Client: The target is a STAS domain-containing protein with this sequence: MSGNEKTDGNAVQFAVEGEMTIFRAAELKAAMLPEIARAQEIEVDLSHVTEIDSAGVQLMVAAKLEAILRGKELRFTGHSKPVLDMLDLCDLGGFFGDQIIISSHAS

The starting design is a 75-residue minibinder: SSMAERIIALAREQGVELKRDFPDASGAEPPDEIVRAVIRRIFPGIPPKSILEVFAGNPEGLVELIKSYLKRQRN

The two are predicted to dock like this:
């Protein structure tokens, strides 16, 4: 019996597919918050995000804050071009672009 | 600015007095300075302008984040 309390149950991946916009923010938040509550490390895959608006960025801010306040680690990965462009427009690439190369114009 | 005044008013409606609930804001006078101090406390390393711009159409959402921060500070 290995007691997987910290390693196997502590990391999750959550993918956002399609729009990350005002029309989907509540749905995505409702899906994302339980994962933040139960995991120690959360990876949010943005590689399939096709459209994002300010509500989508608000969701990223809210998710990151929630993880910080709970002592959890949350990372955004795979940033699609729409996400990179929006973060650059908001001057948030430094905060949400962990391992992202600063060439937001590269595909 | 009107955004900062809106944030302060909305916070008050929900029982939050920014100047008293955030020590960093207690010496600030204009609404913009009060809100910027709060944002710097919650989101260190992010320009307050970026947060305010992202939440410009949703000041209630920013107030909700402020409330969440304060709740966790007590515990």
């Amino acid at each position: 019996m290995s007691g997987n309390e910290k390693t196997d149950g502590n990391a999750v991946q959550f993918a956002v597919e399609g729009e990350m916009t005002i029309f989907r923010a509540a749905e995505l938040k409702a899906a994302m918050l339980p994962e933040i509550a139960r995991a120690q490390e959360i990876e949010v895959d943005l590689s399939h995000v096709t459209e994002i608006d300010s509500a989508g960025v608000q969701l990223m801010v809210a998710a990151k804050l929630e993880a910080i306040l709970r002592g959890k680690e949350l990372r955004f990965t795979g940033h699609s071009k729409p996400v990179l462009d929006m973060l650059d427009l908001c001057d948030l690439g430094g905060f949400f672009g962990d391992q992202i190369i600063i060439s937001s114009h590269a595909s | 600015s009107s955004m900062a005044e809106r944030i302060i008013a909305l916070a008050r409606e929900q029982g939050v007095e920014l100047k008293r609930d955030f020590p960093d804001a207690s010496g600030a006078e204009p609404p913009d300075e009060i809100v910027r101090a709060v944002i710097r406390r919650i989101f260190p390393g992010i320009p307050p302008k970026s947060i305010l711009e992202v939440f410009a159409g949703n000041p209630e959402g920013l107030v909700e984040l402020i409330k969440s921060y304060l709740k966790r500070q007590r515990n």

Consultant: All the structures and binding effects we discuss are computed predictions, and none comes from a laboratory measurement.

Client: I only have budget for designs expected to improve binding. Does mutating the binder's serine 50 to tyrosine qualify?

Consultant: It doesn't; predicted binding goes down sharply. Ser50, in the binder's third helix, hydrogen bonds to the backbone of target Cys90 and rests against target Leu92. With tyrosine, the binder has no reliable placement. The ring is probably too large for a spot so close to the target's backbone.

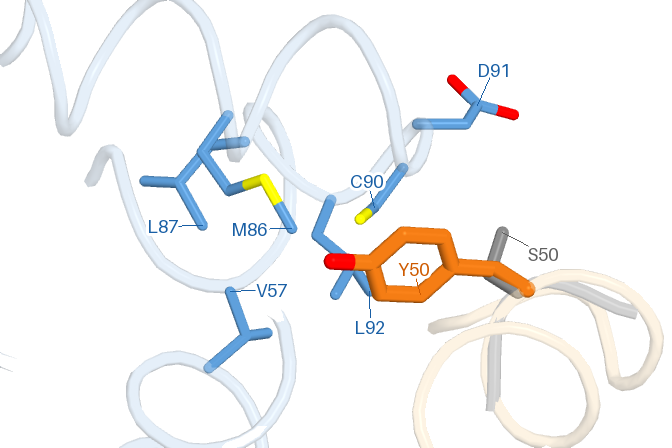
Serine 50 to tyrosine, overlaid on the earlier pose near target Cys90, Asp91 and Leu92, with the old side chain gray, the new one orange and target residues blue. Only one of the repeated predictions is pictured each time, with dashes for its possible hydrogen bonds; the description keeps to bonds found in a majority of the models.

Client: Could serine 50 to histidine weaken the interaction with the target?

Consultant: Yes, it is predicted to weaken it, though less severely than tyrosine. Again the binding arrangement is uncertain. Histidine can form hydrogen bonds, but its ring presumably cannot fit where serine's small hydroxyl meets target Cys90.

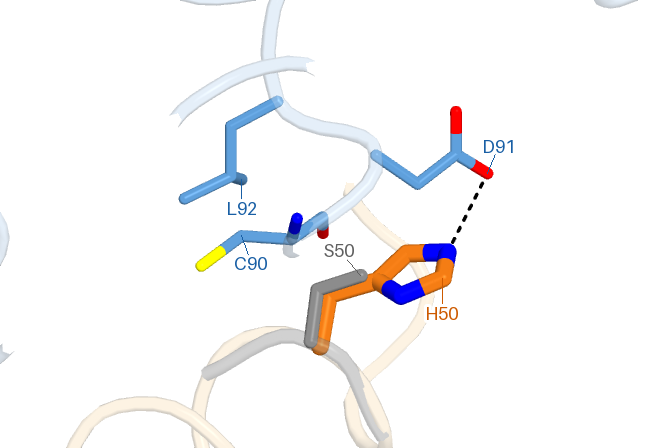
Serine 50 to histidine, beside target Cys90, Asp91 and Leu92.

Client: What does leucine 65 to lysine do to affinity for the target?

Consultant: It reduces predicted affinity greatly. The binder's Leu65, in its fourth helix, sits against Ala62 and Leu65 of the target. No convincing complex emerges with lysine, likely because burying a charge on this nonpolar patch strips away its water without offering a partner in return.

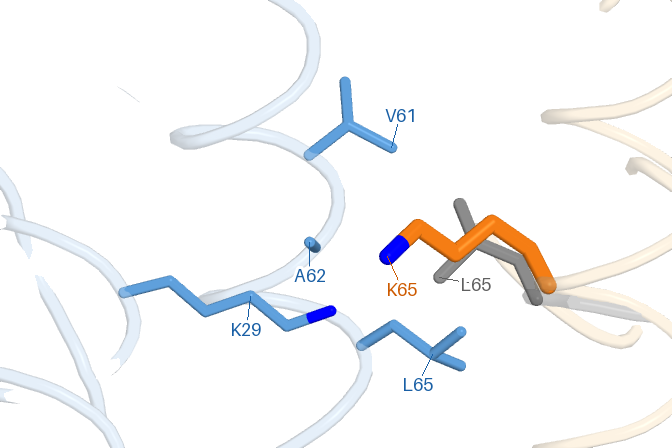
Leucine 65 to lysine, with target Val61, Ala62 and Leu65.

Client: Would serine 68 to arginine make the binder better?

Consultant: Probably, yes; it looks far better in the predictions. Ser68, in the binder's fourth helix, only grazes target Leu69. Arginine reaches target Glu66 and forms a salt bridge, although it also approaches the positive charge of target Arg70. The gain plausibly comes from a longer side chain engaging surface that serine can hardly reach. This design becomes the current lead.

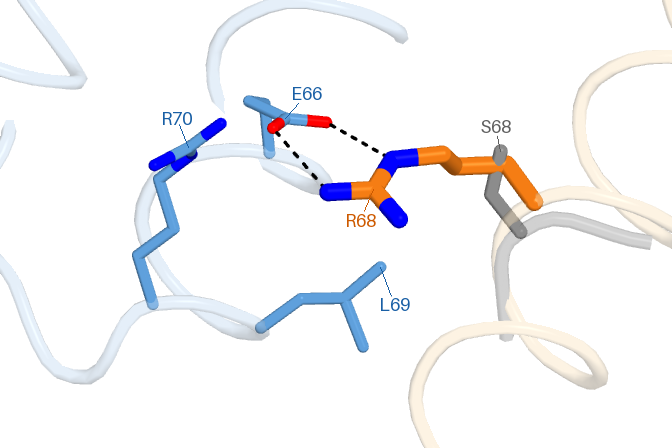
Serine 68 to arginine, with target Glu66, Leu69 and Arg70.

Client: Is the design with glutamate 64 to tryptophan predicted to bind more strongly?

Consultant: No, it is predicted to bind far more weakly than the current lead. The binder's Glu64, also in the fourth helix, forms a salt bridge with target Lys29. Tryptophan removes that charge and adds considerable bulk. Either could be responsible, and the modelled complex is too uncertain to tell which.

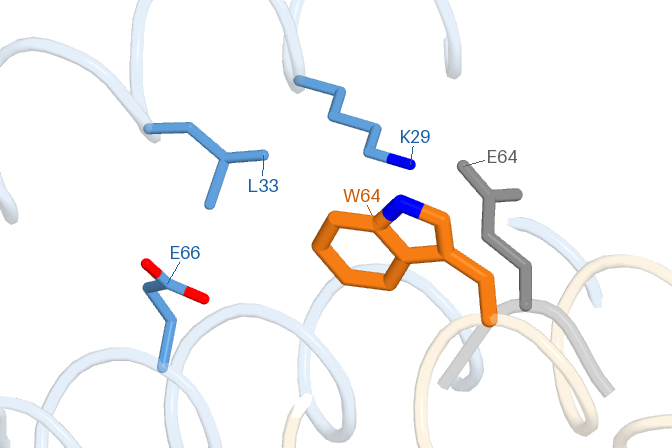
Glutamate 64 to tryptophan, near target Lys29, Leu33 and Glu66.

Client: Is arginine 68 to leucine a neutral change as far as binding goes?

Consultant: Yes, about neutral in the predictions. Leucine gives up the salt bridge, but lies against target Glu66 and Leu69 and avoids the like charge of target Arg70. That suggests the position rewards making contact, whether through charge or through packing. The current lead keeps Arg68.

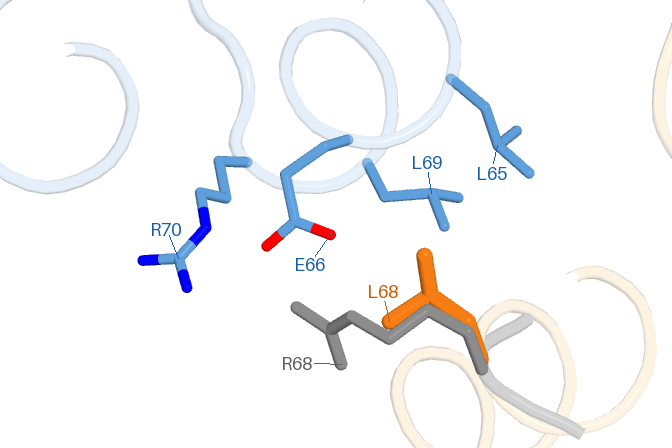
Arginine 68 to leucine, with target Glu66, Leu69 and Arg70.

Client: Does glutamate 53 to lysine earn a place in my budget?

Consultant: It does; predicted binding goes up. Glu53, in the binder's third helix, has no consistent partner on the target. Lysine hydrogen bonds to the backbone of target Leu89 and leans on Cys90, while the binder's Ser50 gains a hydrogen bond to the backbone of target Asp91. A positive side chain probably suits these backbone carbonyls and the nearby aspartate better than a negative one. Lys53 joins Arg68 in the current lead.

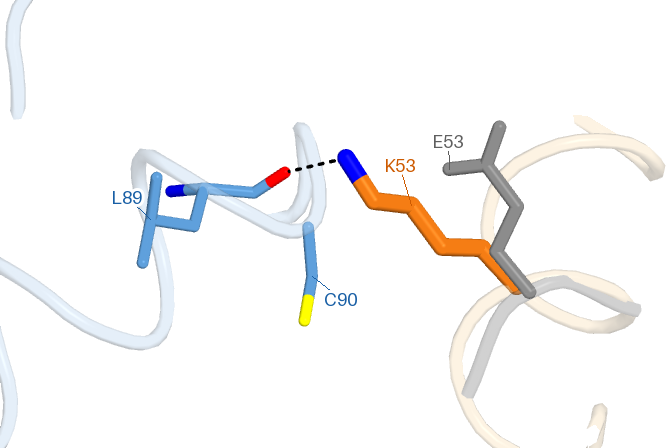
Glutamate 53 to lysine, beside target Leu89 and Cys90.

Client: Could isoleucine 42 to proline weaken the interaction?

Consultant: Yes, it is expected to weaken it. Ile42, in the binder's second helix, packs against target Leu65, which proline scarcely reaches. Proline also lacks the backbone hydrogen that helices use for bonding, so local distortion may add to the cost.

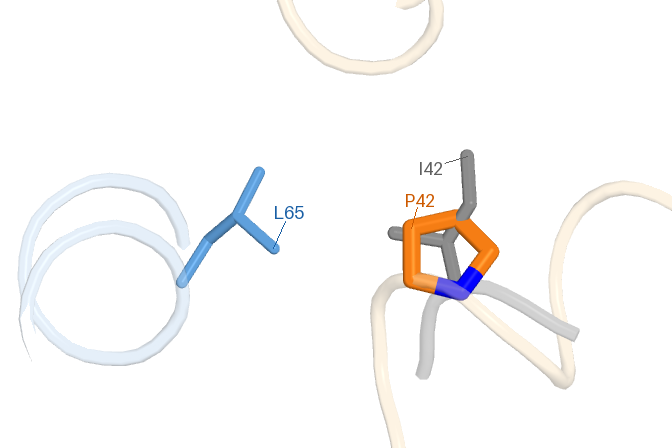
Isoleucine 42 to proline, near target Leu65.

Client: What do lysine 49 to glutamate and isoleucine 51 to valine together do to affinity?

Consultant: They reduce predicted affinity steeply. Both sit in the binder's third helix, where Lys49 brushes target Asp91 and Ile51 rests on target Val61. Neither replacement keeps a stable contact. Glutamate may be repelled by the aspartate, and the shorter valine may leave a gap, but this design cannot separate the two effects.

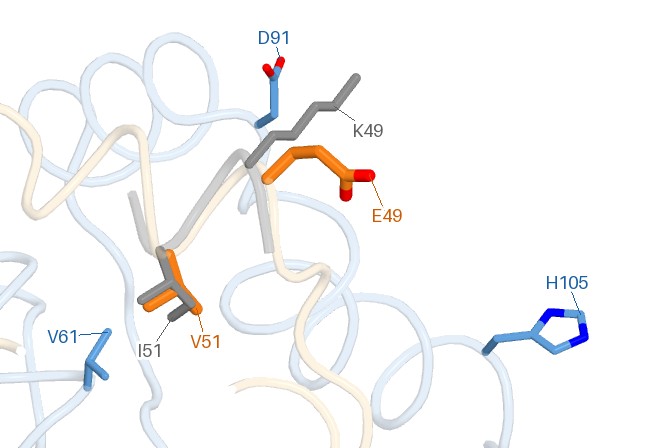
Lysine 49 to glutamate and isoleucine 51 to valine, with target Val61 and Asp91.

Client: Would asparagine 58 to aspartate make the binder better?

Consultant: Probably not; the prediction looks much worse. Asn58, in a binder loop, hydrogen bonds to target Gln58, whereas aspartate makes only marginal contact. The two have nearly the same shape, but aspartate is charged and its side chain cannot donate a hydrogen bond. The site seems to need the neutral amide.

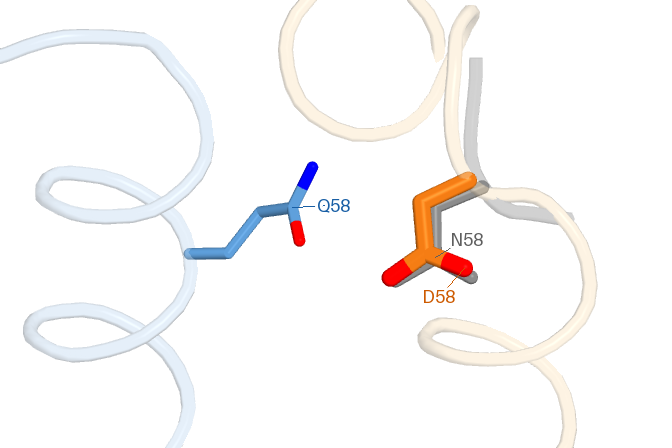
Asparagine 58 to aspartate, beside target Gln58.

Client: Is the design combining isoleucine 42 to valine with arginine 72 to alanine predicted to bind more strongly?

Consultant: Yes, its computed binding is stronger. Valine keeps isoleucine's contact with target Leu65. In the binder's fourth helix, Arg72 touches target Leu69 and hydrogen bonds to its backbone, but lies near target Arg70. Alanine keeps the packing while shedding both the hydrogen bond and the charge. The binder's Asn58 and Arg68 also gain packing against target Gln58 and Leu69, respectively. Reduced repulsion is a plausible explanation, though neither mutation can be credited alone. Both go into the current lead.

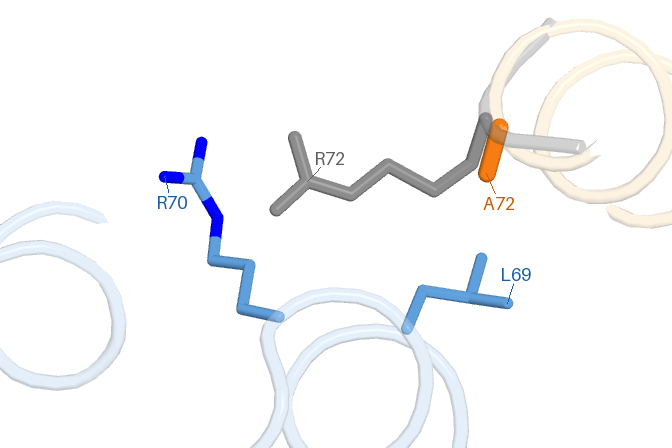
Arginine 72 to alanine, with target Leu69 and Arg70.

Client: Is valine 42 to phenylalanine neutral for binding?

Consultant: No, it's predicted to be detrimental. Both side chains lie against target Leu65, so the contacts don't explain the drop. The position may accommodate a compact branched residue more easily than an aromatic ring. Val42 stays.

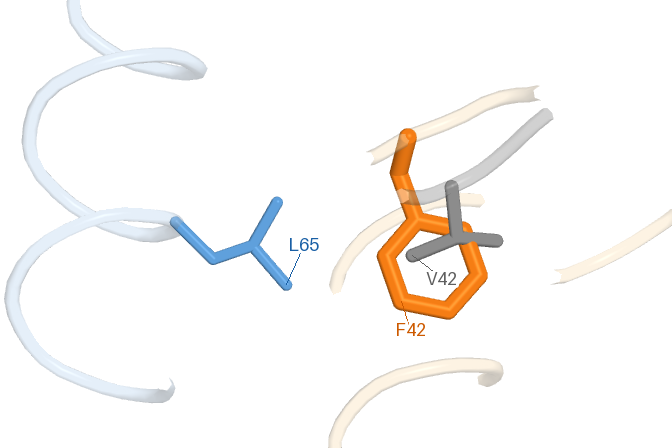
Valine 42 to phenylalanine, beside target Leu65.

Client: Does serine 50 to lysine, paired with isoleucine 51 to tryptophan, qualify for the budget?

Consultant: It doesn't; predicted binding falls a long way. In the current lead, Ser50 hydrogen bonds to the backbone of target Cys90 and Asp91, and Ile51 meets target Val61. With both enlarged, the binder cannot be placed with confidence. Crowding would fit the other results at position 50, but tryptophan could also be responsible.

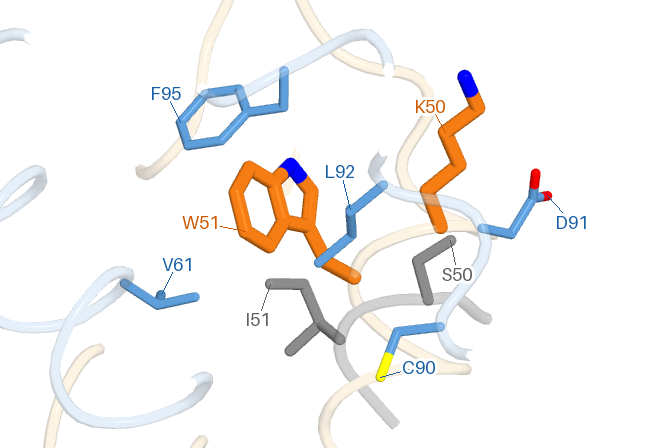
Serine 50 to lysine and isoleucine 51 to tryptophan, near target Val61, Cys90, Asp91 and Leu92.

Client: Could proline 47 to phenylalanine weaken the interaction?

Consultant: Yes, the modelled interaction is much weaker. Pro47, in a binder loop, nestles against target Phe95. Phenylalanine only skims that residue and target Asp91, and a salt bridge that the current lead's Lys53 makes with Asp91 disappears. Proline's rigidity may hold the loop in a shape that supports both contacts.

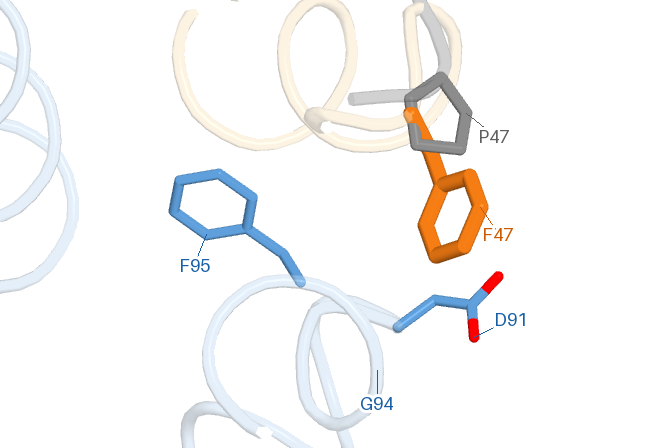
Proline 47 to phenylalanine, with target Asp91, Gly94 and Phe95.

Client: What does phenylalanine 55 to tyrosine do to affinity?

Consultant: It leaves predicted affinity about where it is. From the binder's third helix, either ring covers target Gln58 and Val61. Tyrosine adds a hydrogen bond to the backbone of Gln58, but the binder's Ile51 loses its contact with Val61, so gain and loss may cancel. The current lead keeps Phe55.

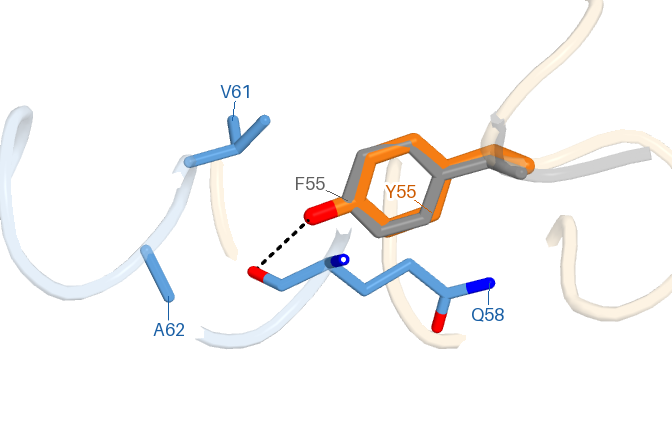
Phenylalanine 55 to tyrosine, with target Gln58, Val61 and Ala62.

Client: Would tyrosine 69 to phenylalanine make the binder better?

Consultant: Probably not; the prediction looks essentially unchanged. Either ring reaches from the binder's fourth helix to target Leu69, which suggests the hydroxyl contributes little. Tyr69 is retained.

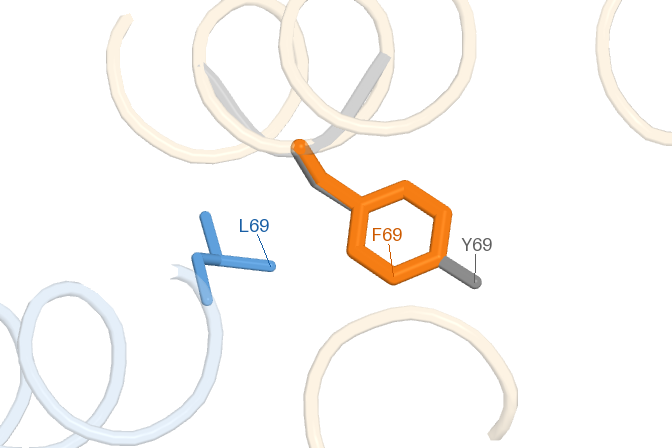
Tyrosine 69 to phenylalanine, beside target Leu69.

Client: Is the design with leucine 65 to valine predicted to bind more strongly?

Consultant: No, it is predicted to bind more weakly. Leucine spans target Ala62 and Leu65, while valine makes only glancing contact with the latter. The binder's Ile51 also loses touch with target Val61. Taken with the lysine result, this suggests the position needs reach as well as nonpolar character.

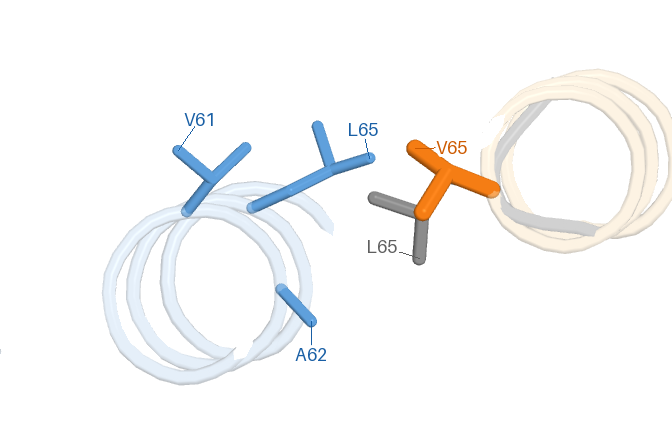
Leucine 65 to valine, with target Val61, Ala62 and Leu65.

Client: Is glutamine 14 to tyrosine a neutral change for binding?

Consultant: No, it's predicted to be strongly detrimental. Position 14 lies in the binder's first helix, and neither residue makes lasting contact with the target, so the contacts offer no explanation. An effect on the binder's own fold is possible, but that is conjecture.

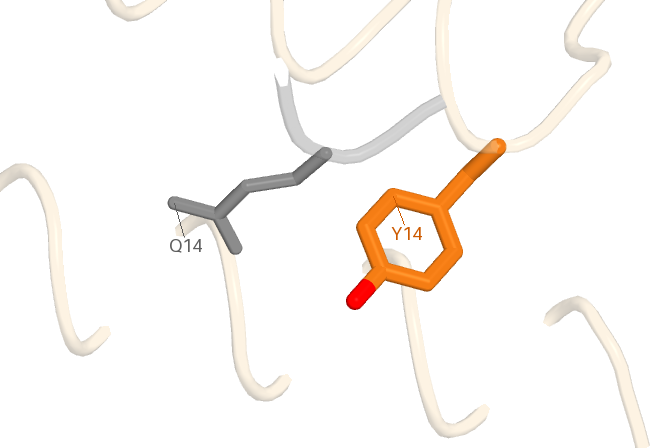
Glutamine 14 to tyrosine, with the old binder overlaid on the new pose and no target residue close enough to draw.

Client: Which design comes out best overall?

Consultant: The current lead, which carries isoleucine 42 to valine, glutamate 53 to lysine, serine 68 to arginine and arginine 72 to alanine. It is predicted to bind far better than the starting design, and its interface is modelled with confidence. Its sequence is: SSMAERIIALAREQGVELKRDFPDASGAEPPDEIVRAVIRRVFPGIPPKSILKVFAGNPEGLVELIKRYLKAQRN

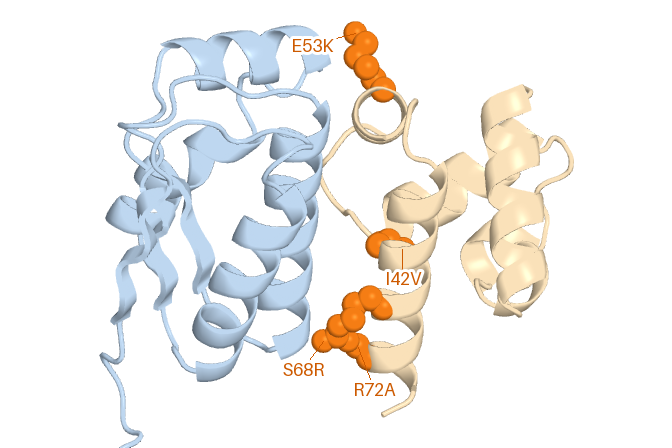
The whole final complex, with the target pale blue, the binder pale orange and the side chains that differ from the start as orange spheres.

Client: What does this target want from a binder?

Consultant: The predictions favor well-fitted nonpolar side chains along the target helix bearing Val61, Ala62, Leu65 and Leu69. The binder supplies Phe43, Ile51 and Leu65, a compact branched residue at 42, and either phenylalanine or tyrosine at 55 and 69. Position 68 does well with arginine or leucine, both long enough to reach target Glu66. Alanine at 72, near target Arg70, is favored at least in combination with Val42.

Around the target's stretch from Leu89 to Phe95, they favor a small Ser50 and a positive Lys53 that hydrogen bond to the target's backbone, with the binder's Ile46 and Pro47 against Phe95. Target Gln58 is met by the binder's Val54 and the neutral amide of Asn58.

The changes they disfavor in the binder are bulk at 50, proline or phenylalanine at 42, a charged or shorter residue at 65, aspartate at 58, and glutamate at 49 combined with valine at 51. They also argue for keeping Pro47, Glu64 and Gln14, since an aromatic replacement at each carries a large predicted cost, even at position 14, away from the interface.